# Reshaping a minibinder for an anti-sigma factor antagonist

The target, an anti-sigma factor antagonist from Pseudonocardiaceae: MSGSDASASGVSVEERGQVVVLRVVGEVDMSNSDGLRDRGVSLLEGAPTALVVDLSGVTFFASSGIAALAHLRERSAVAGCPPVHVVAGRAVRRSLEVTAMSTLLPLHDSVDDAVRAVAEPGS

The starting minibinder, 66 residues long: MSLEELKRREKRYISEIKYVLRQIRKIRRNPGISEESRRERLDIYKRMLKELRKELAEIRREMAAQ

In silico complex, binder last:
């Protein structure tokens, strides 16, 4: 049993009111990106007000990570599905900008910013 | 950066390019998505591929300078 000892890299879930935060720490590559995608889909199926994918603790974000986000973007674009917001540091943000993911998903500098953006009516 | 580290990075970028090319094939043949979603996903992958090829070329230029 080595569940939470996934200290090599980690995924955790936090609730901020009705916003669900999926926090990712460490490296994202082909070995774990499908798991990240599937966890995000499962959380969206729970119908939170929004899903925030927090990548601020990510040290490496491979192309498979971008593919996982693209999948989540598609799922959130279905009518009635919760929106997806992303928190990204400088390196991950650059990757999202060069792939134009930044035009498809709202990017924020912090979870607090993302939660505030979701909480504002009509925003 | 050492030649051995450059070779490891080259291998990593080659693997990333192969992954993206496989995803492009999958999405082009996926009947379960709308044409709008297909175009959007392909645009993301095309941009990603362009960036990866640029990075690989830079690594190879640095290796050639060793």
């Amino acid at each position: 049993m080595s569940g939470s000892d996934a200290s090599a890299s980690g995924v955790s879930v936090e609730e901020r009111g009705q916003v669900v935060v999926l926090r990712v720490v460490g490296e994202v590559d082909m070995s774990n990106s499908d798991g990240l995608r599937d966890r995000g889909v499962s959380l969206l199926e729970g119908a939170p007000t929004a899903l925030v994918v927090d990548l601020s603790g990510v040290t490496f974000f491979a192309s498979s990570g971008i593919a996982a986000l693209a999948h989540l973007r598609e799922r959130s674009a279905v009518a009635g599905c919760p929106p997806v917001h992303v928190v990204a540091g400088r390196a991950v943000r650059r990757s999202l900008e060069v792939t134009a993911m930044s035009t498809l998903l709202p990017l924020h500098d912090s979870v607090d910013d993302a939660v505030r953006a979701v909480a504002e009516p009509g925003s | 950066m050492s030649l051995e580290e450059l070779k490891r990075r080259e291998k990593r970028y080659i693997s990333e390019i192969k992954y993206v090319l496989r995803q492009i094939r999958k999405i082009r043949r996926n009947p379960g998505i709308s044409e709008e979603s297909r175009r959007e996903r392909l645009d993301i992958y095309k941009r990603m591929l362009k960036e990866l090829r640029k990075e690989l070329a830079e690594i190879r230029r640095e290796m050639a300078a060793q």

The site mixes nonpolar patches with polar and charged side chains. The binder's first helix meets target Glu27, Met30, Phe60 and the stretch around Ser63. Its second helix lies against target Arg73, Glu74 and the region from Arg94 to Leu104.

All structures and binding effects here are model predictions, and experiments might show otherwise. Every substitution is in the binder, and each mutant is built from and compared with the best design so far, called the reference.

## 1. Positions 37 and 47

What happens with lysine in place of Ser37 and leucine in place of Arg47? The predicted loss is large. In the reference, Ser37 grazes target Glu74 and Arg47 rests against target Thr99 and Ala100. The mutant cannot be placed reliably, leaving the cause open.

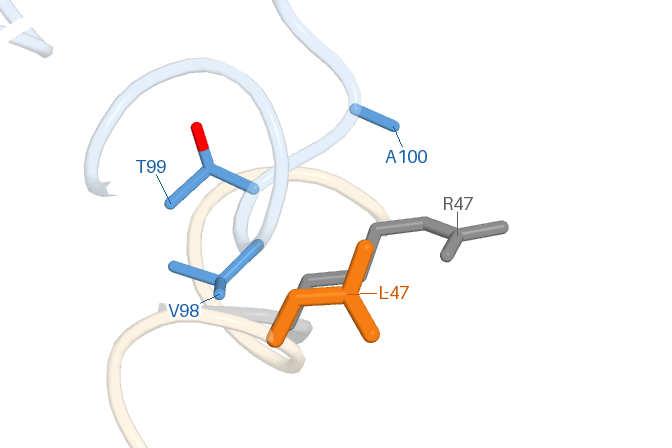
Leucine in place of Arg47 near target Thr99 and Ala100, with the old side chain gray, the new one orange and target residues blue. The close-ups each come from a single predicted structure, whose polar contacts are dashed; the discussion ignores those that don't recur across predictions.

## 2. Positions 48 and 51

How about tyrosine in place of Met48 and glutamine in place of Glu51? This is predicted to be very harmful, and no dependable complex emerges. A rigid ring may not fit where Met48 meets target Ser63, Ile66 and Thr99, and neutral glutamine cannot keep Glu51's salt bridge to target Arg94.

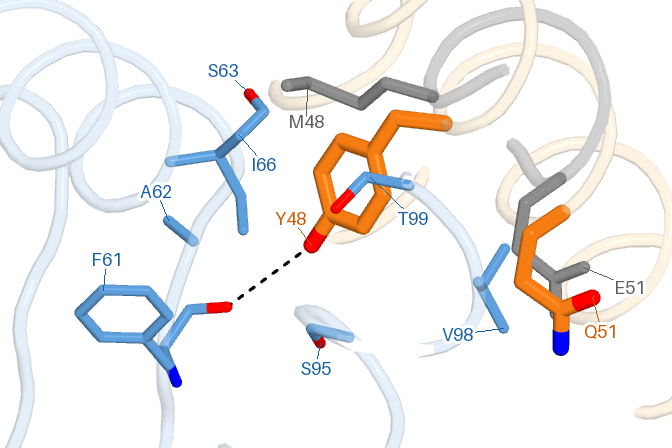
Tyrosine in place of Met48 and glutamine in place of Glu51, with target Ser63, Ile66 and Val98.

## 3. Positions 16 and 40

What follows from asparagine in place of Glu16 and glycine in place of Glu40? The mutant badly underperforms in silico, and its placement is uncertain. Glu16 hydrogen-bonds to target Ser63 and Glu40 pairs with target Arg73, so losing either could matter. Glycine may also loosen the second helix.

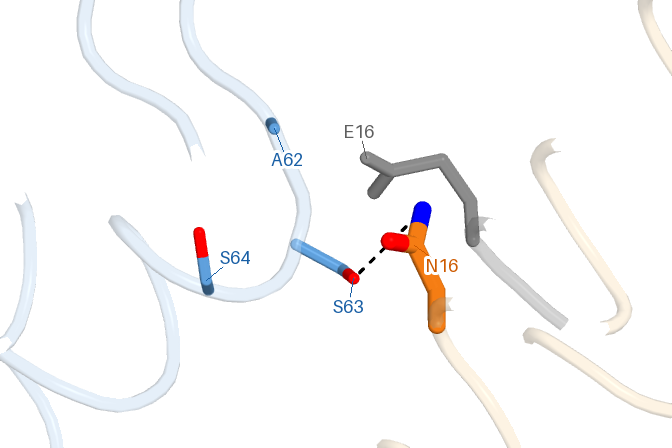
Asparagine in place of Glu16, with target Ala62, Ser63 and Ser64.

## 4. Positions 12 and 44

And phenylalanine in place of Arg12, with tryptophan in place of Ile44? They are predicted to weaken binding greatly, leaving no trustworthy bound structure. Phenylalanine cannot reproduce Arg12's salt bridge to target Glu27, and tryptophan may be too bulky where Ile44 touches target Met101 and Leu104.

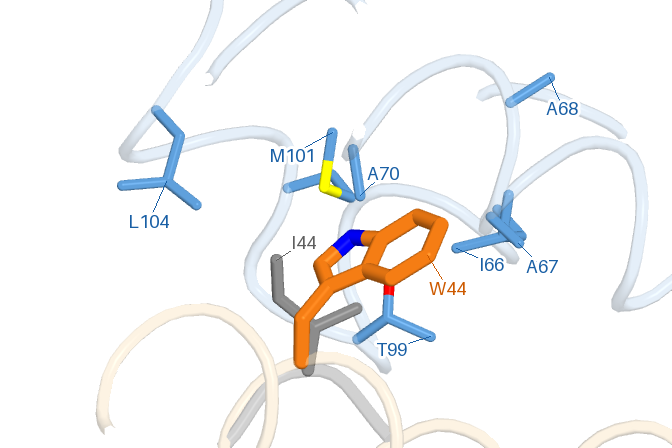
Tryptophan in place of Ile44, overlaid on the reference pose, with target Met101 and Leu104.

## 5. Position 9

What does methionine in place of Arg9 do? It is predicted to be harmless but no better, so the starting design remains the reference. Neither side chain makes lasting contact with the target from this first-helix position, which probably explains the tolerance.

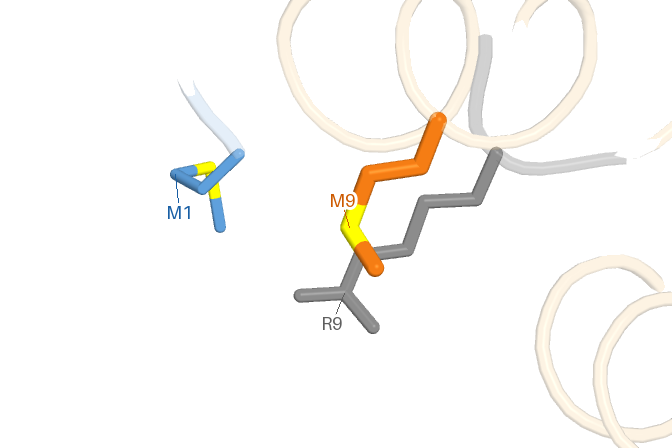
Methionine in place of Arg9, with target Met1.

## 6. Positions 48 and 51

How does threonine in place of Met48 fare with tyrosine in place of Glu51? The pair brings a predicted gain and becomes the reference. The smaller Thr48 retains only target Ser63, while Tyr51 trades a salt bridge for packing against target Arg94, Ser95 and Val98. Binder Tyr13 and Glu16 also reach target Phe60. Broader packing may repay the lost charge pair, though neither substitution is tested alone.

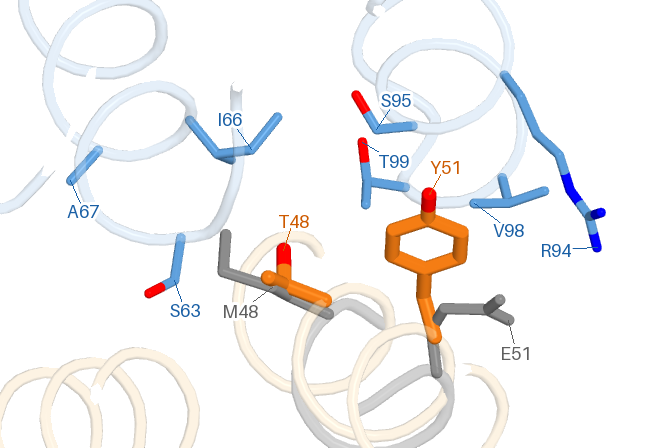
Threonine in place of Met48 and tyrosine in place of Glu51, with target Ser63, Arg94 and Val98.

## 7. Positions 12 and 19

What about methionine in place of Arg12 and glutamine in place of Tyr19? A large predicted loss follows. Met12 still touches target Phe60 but has no charge for target Glu27. Gln19 keeps target Met30 while losing the ring's contacts with target Ser63, Ser64 and Ala67. Either change could loosen the first helix's hold.

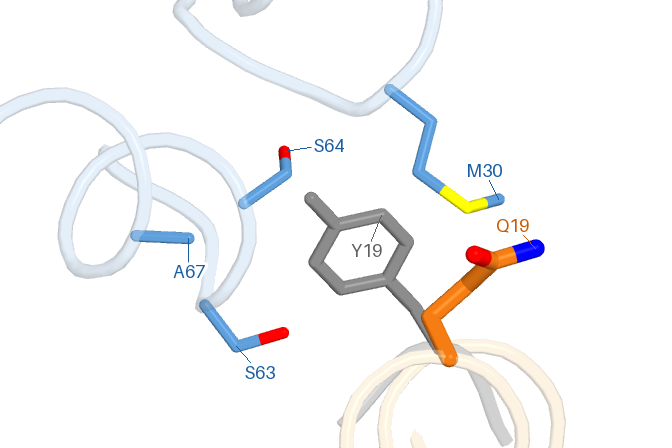
Glutamine in place of Tyr19, with target Met30, Ser63, Ser64 and Ala67.

## 8. Positions 13 and 15

What comes of leucine in place of Tyr13 and valine in place of Ser15? Predicted binding hardly moves, and the reference stays. Position 13 lets go of target Phe60, suggesting that this contact is dispensable. Valine, like serine, only brushes target Met30.

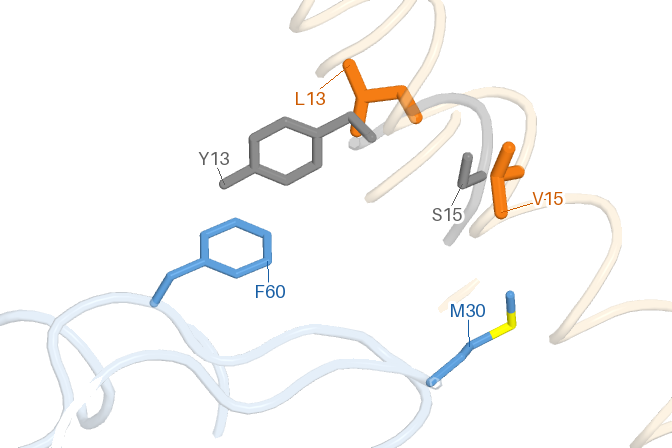
Leucine in place of Tyr13 and valine in place of Ser15, with target Met30 and Phe60.

## 9. Positions 40 and 41

How do aspartate in place of Glu40 and tryptophan in place of Arg41 perform? They underperform severely in silico. The shorter Asp40 no longer reaches target Arg73 or Leu104. Trp41 lies against target Ala70 and His71 and hydrogen-bonds to target Glu74, formerly Arg41's salt-bridge partner. Added packing apparently cannot replace the charge pairs.

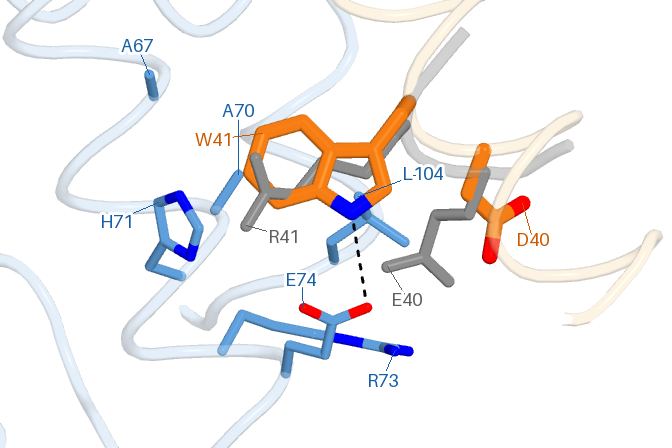
Aspartate in place of Glu40 and tryptophan in place of Arg41, with target His71, Arg73 and Glu74.

## 10. Positions 15 and 48

Where do aspartate in place of Ser15 and methionine in place of Thr48 lead? They lead to a predicted loss. Met48 regains target Ile66 and Thr99, Asp15 only skims target Met30, and binder Glu16 loses a hydrogen bond to target Ser64. These contacts do not reveal which substitution is responsible.

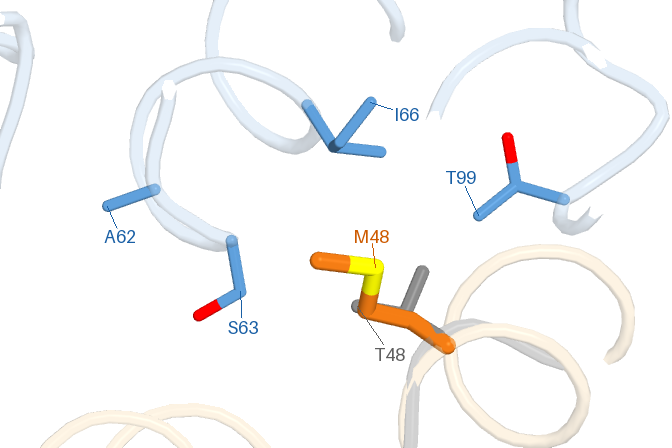
Methionine in place of Thr48, with target Ser63, Ile66 and Thr99.

## 11. Positions 40 and 51

What of tyrosine in place of Glu40 and alanine in place of Tyr51? Together they are predicted to be harmful. Tyr40 spreads over target Ala70, Arg73, Glu74 and Leu104 but forfeits the salt bridge, while little Ala51 reaches only target Val98. Either sacrifice may outweigh the new contacts.

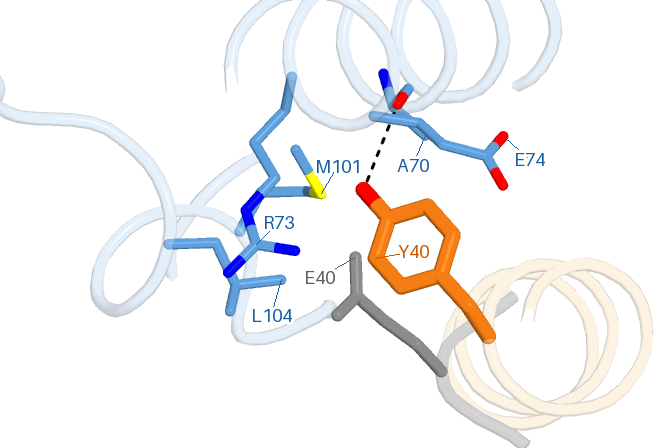
Tyrosine in place of Glu40, with target Ala70, Arg73, Glu74 and Leu104.

## 12. Positions 19 and 51

What changes with isoleucine in place of Tyr19 and tryptophan in place of Tyr51? The predicted effect is neutral, and neither is kept. Ile19 holds target Met30 and Ser63, and Trp51 covers target Ala62, Ser95 and Val98. Both positions seem to accept other sizeable hydrophobic side chains.

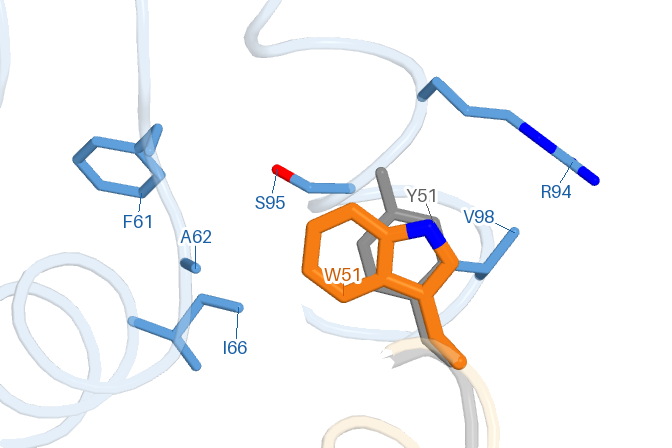
Tryptophan in place of Tyr51, with target Ala62, Ser95 and Val98.

## 13. Positions 16 and 47

And valine in place of Glu16, with proline in place of Arg47? These are predicted to weaken binding sharply, and no clear binding arrangement remains. Valine's side chain cannot make Glu16's hydrogen bonds to target Ser63 and Ser64, and proline may disrupt the second helix.

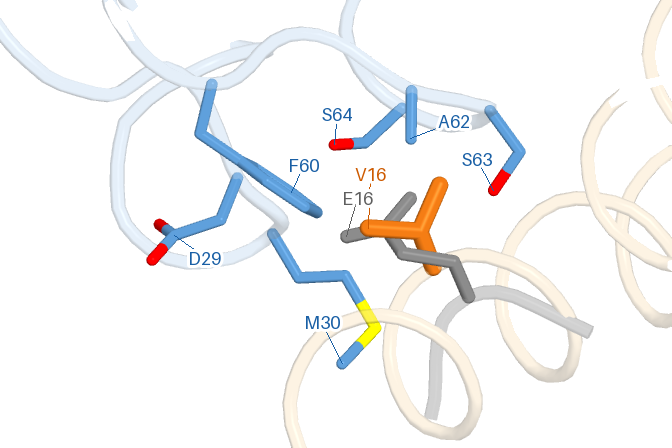
Valine in place of Glu16, overlaid on the reference pose, with target Ser63 and Ser64.

## 14. Positions 13 and 51

What results from alanine in place of Tyr13 and methionine in place of Tyr51? This mutant outperforms the reference in silico and replaces it. Ala13 gives up target Phe60. Met51 leaves target Arg94, keeps target Ser95 and Val98, and adds target Thr99. A flexible nonpolar chain may fit this helical surface better, although alanine could also help by favoring the binder's helix.

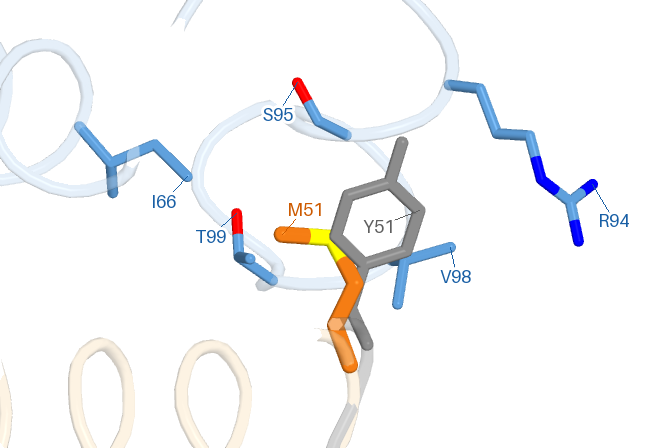
Methionine in place of Tyr51, with target Ser95, Val98 and Thr99.

## 15. Positions 12 and 47

How does lysine in place of both Arg12 and Arg47 compare? The predicted loss is large. Lys12 forms its salt bridge with target Asp29 instead of Glu27, while Lys47 still meets target Thr99 and Ala100. Arginine's reach and broad charged tip may matter, but the contacts do not fully explain so steep a drop.

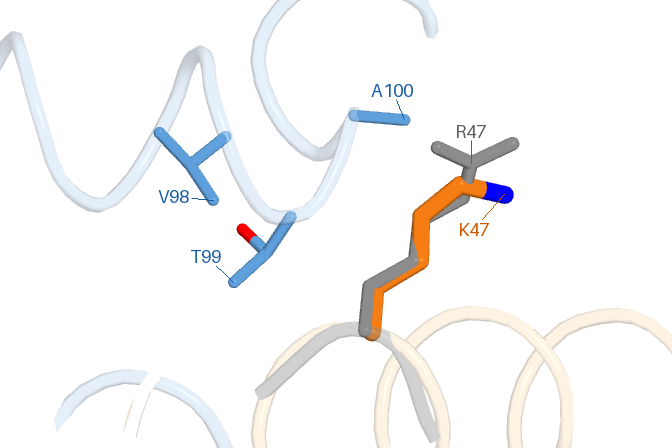
Lysine in place of Arg47, with target Thr99 and Ala100.

## 16. Position 52

What does asparagine in place of Leu52 bring? It is predicted to strengthen binding and is kept. Leucine scarcely reaches target Ser63, whereas asparagine's amide hydrogen-bonds to it, a plausible source of the gain. Binder Arg12 also adds a salt bridge to target Asp29, while Tyr19 loses contact with target Ser63 and Ala67.

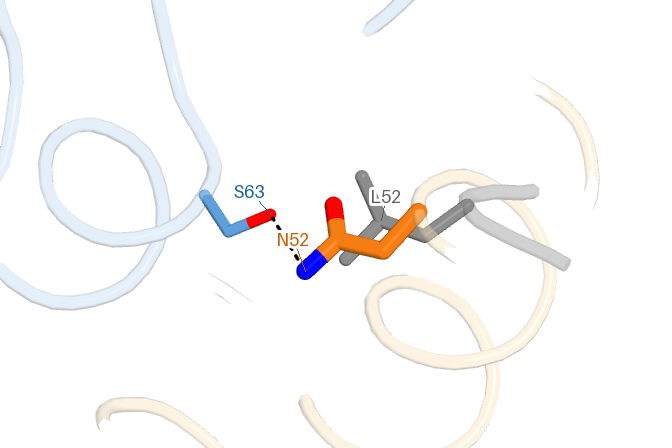
Asparagine in place of Leu52, with target Ser63.

## What this target wants

Mutant 16 is the best design overall and far outperforms the start in silico. It carries alanine in place of Tyr13, threonine in place of Met48, methionine in place of Glu51 and asparagine in place of Leu52.

Its sequence: MSLEELKRREKRAISEIKYVLRQIRKIRRNPGISEESRRERLDIYKRTLKMNRKELAEIRREMAAQ

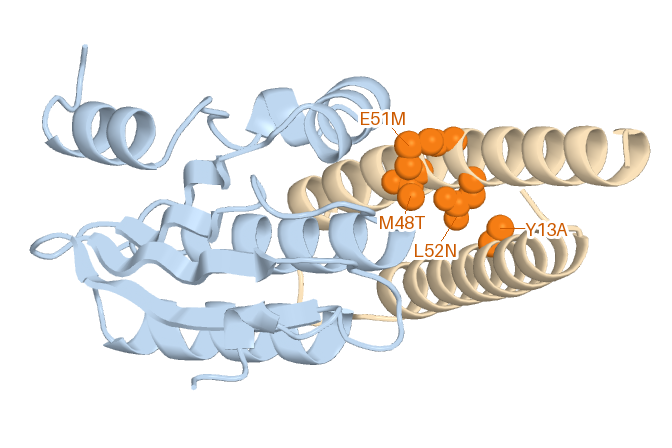
The final complex, with the target pale blue, the binder pale orange and side chains that differ from the start as orange spheres.

On the first helix, the predictions favor arginine at 12 for target Glu27 and Asp29, glutamate at 16 to hydrogen-bond with target Ser63 and Ser64, and a sizeable hydrophobic residue at 19 against target Met30. Positions 9 and 13 appear tolerant.

On the second helix, they favor Glu40 and Arg41 opposite target Arg73 and Glu74, Ile44 against target Met101 and Leu104, and Arg47 over target Thr99 and Ala100. Further along, they favor compact Thr48, nonpolar Met51 against target Ser95 and Thr99, and Asn52 as a hydrogen-bond partner for target Ser63.

Of these preferences, only Asn52's benefit is isolated, and the rest are inferred from paired substitutions. Within that limit, the predictions argue against shortening or neutralizing the charged side chains at 12, 16, 40 and 41, putting large rings at 44 or 48, and introducing glycine or proline into the second helix.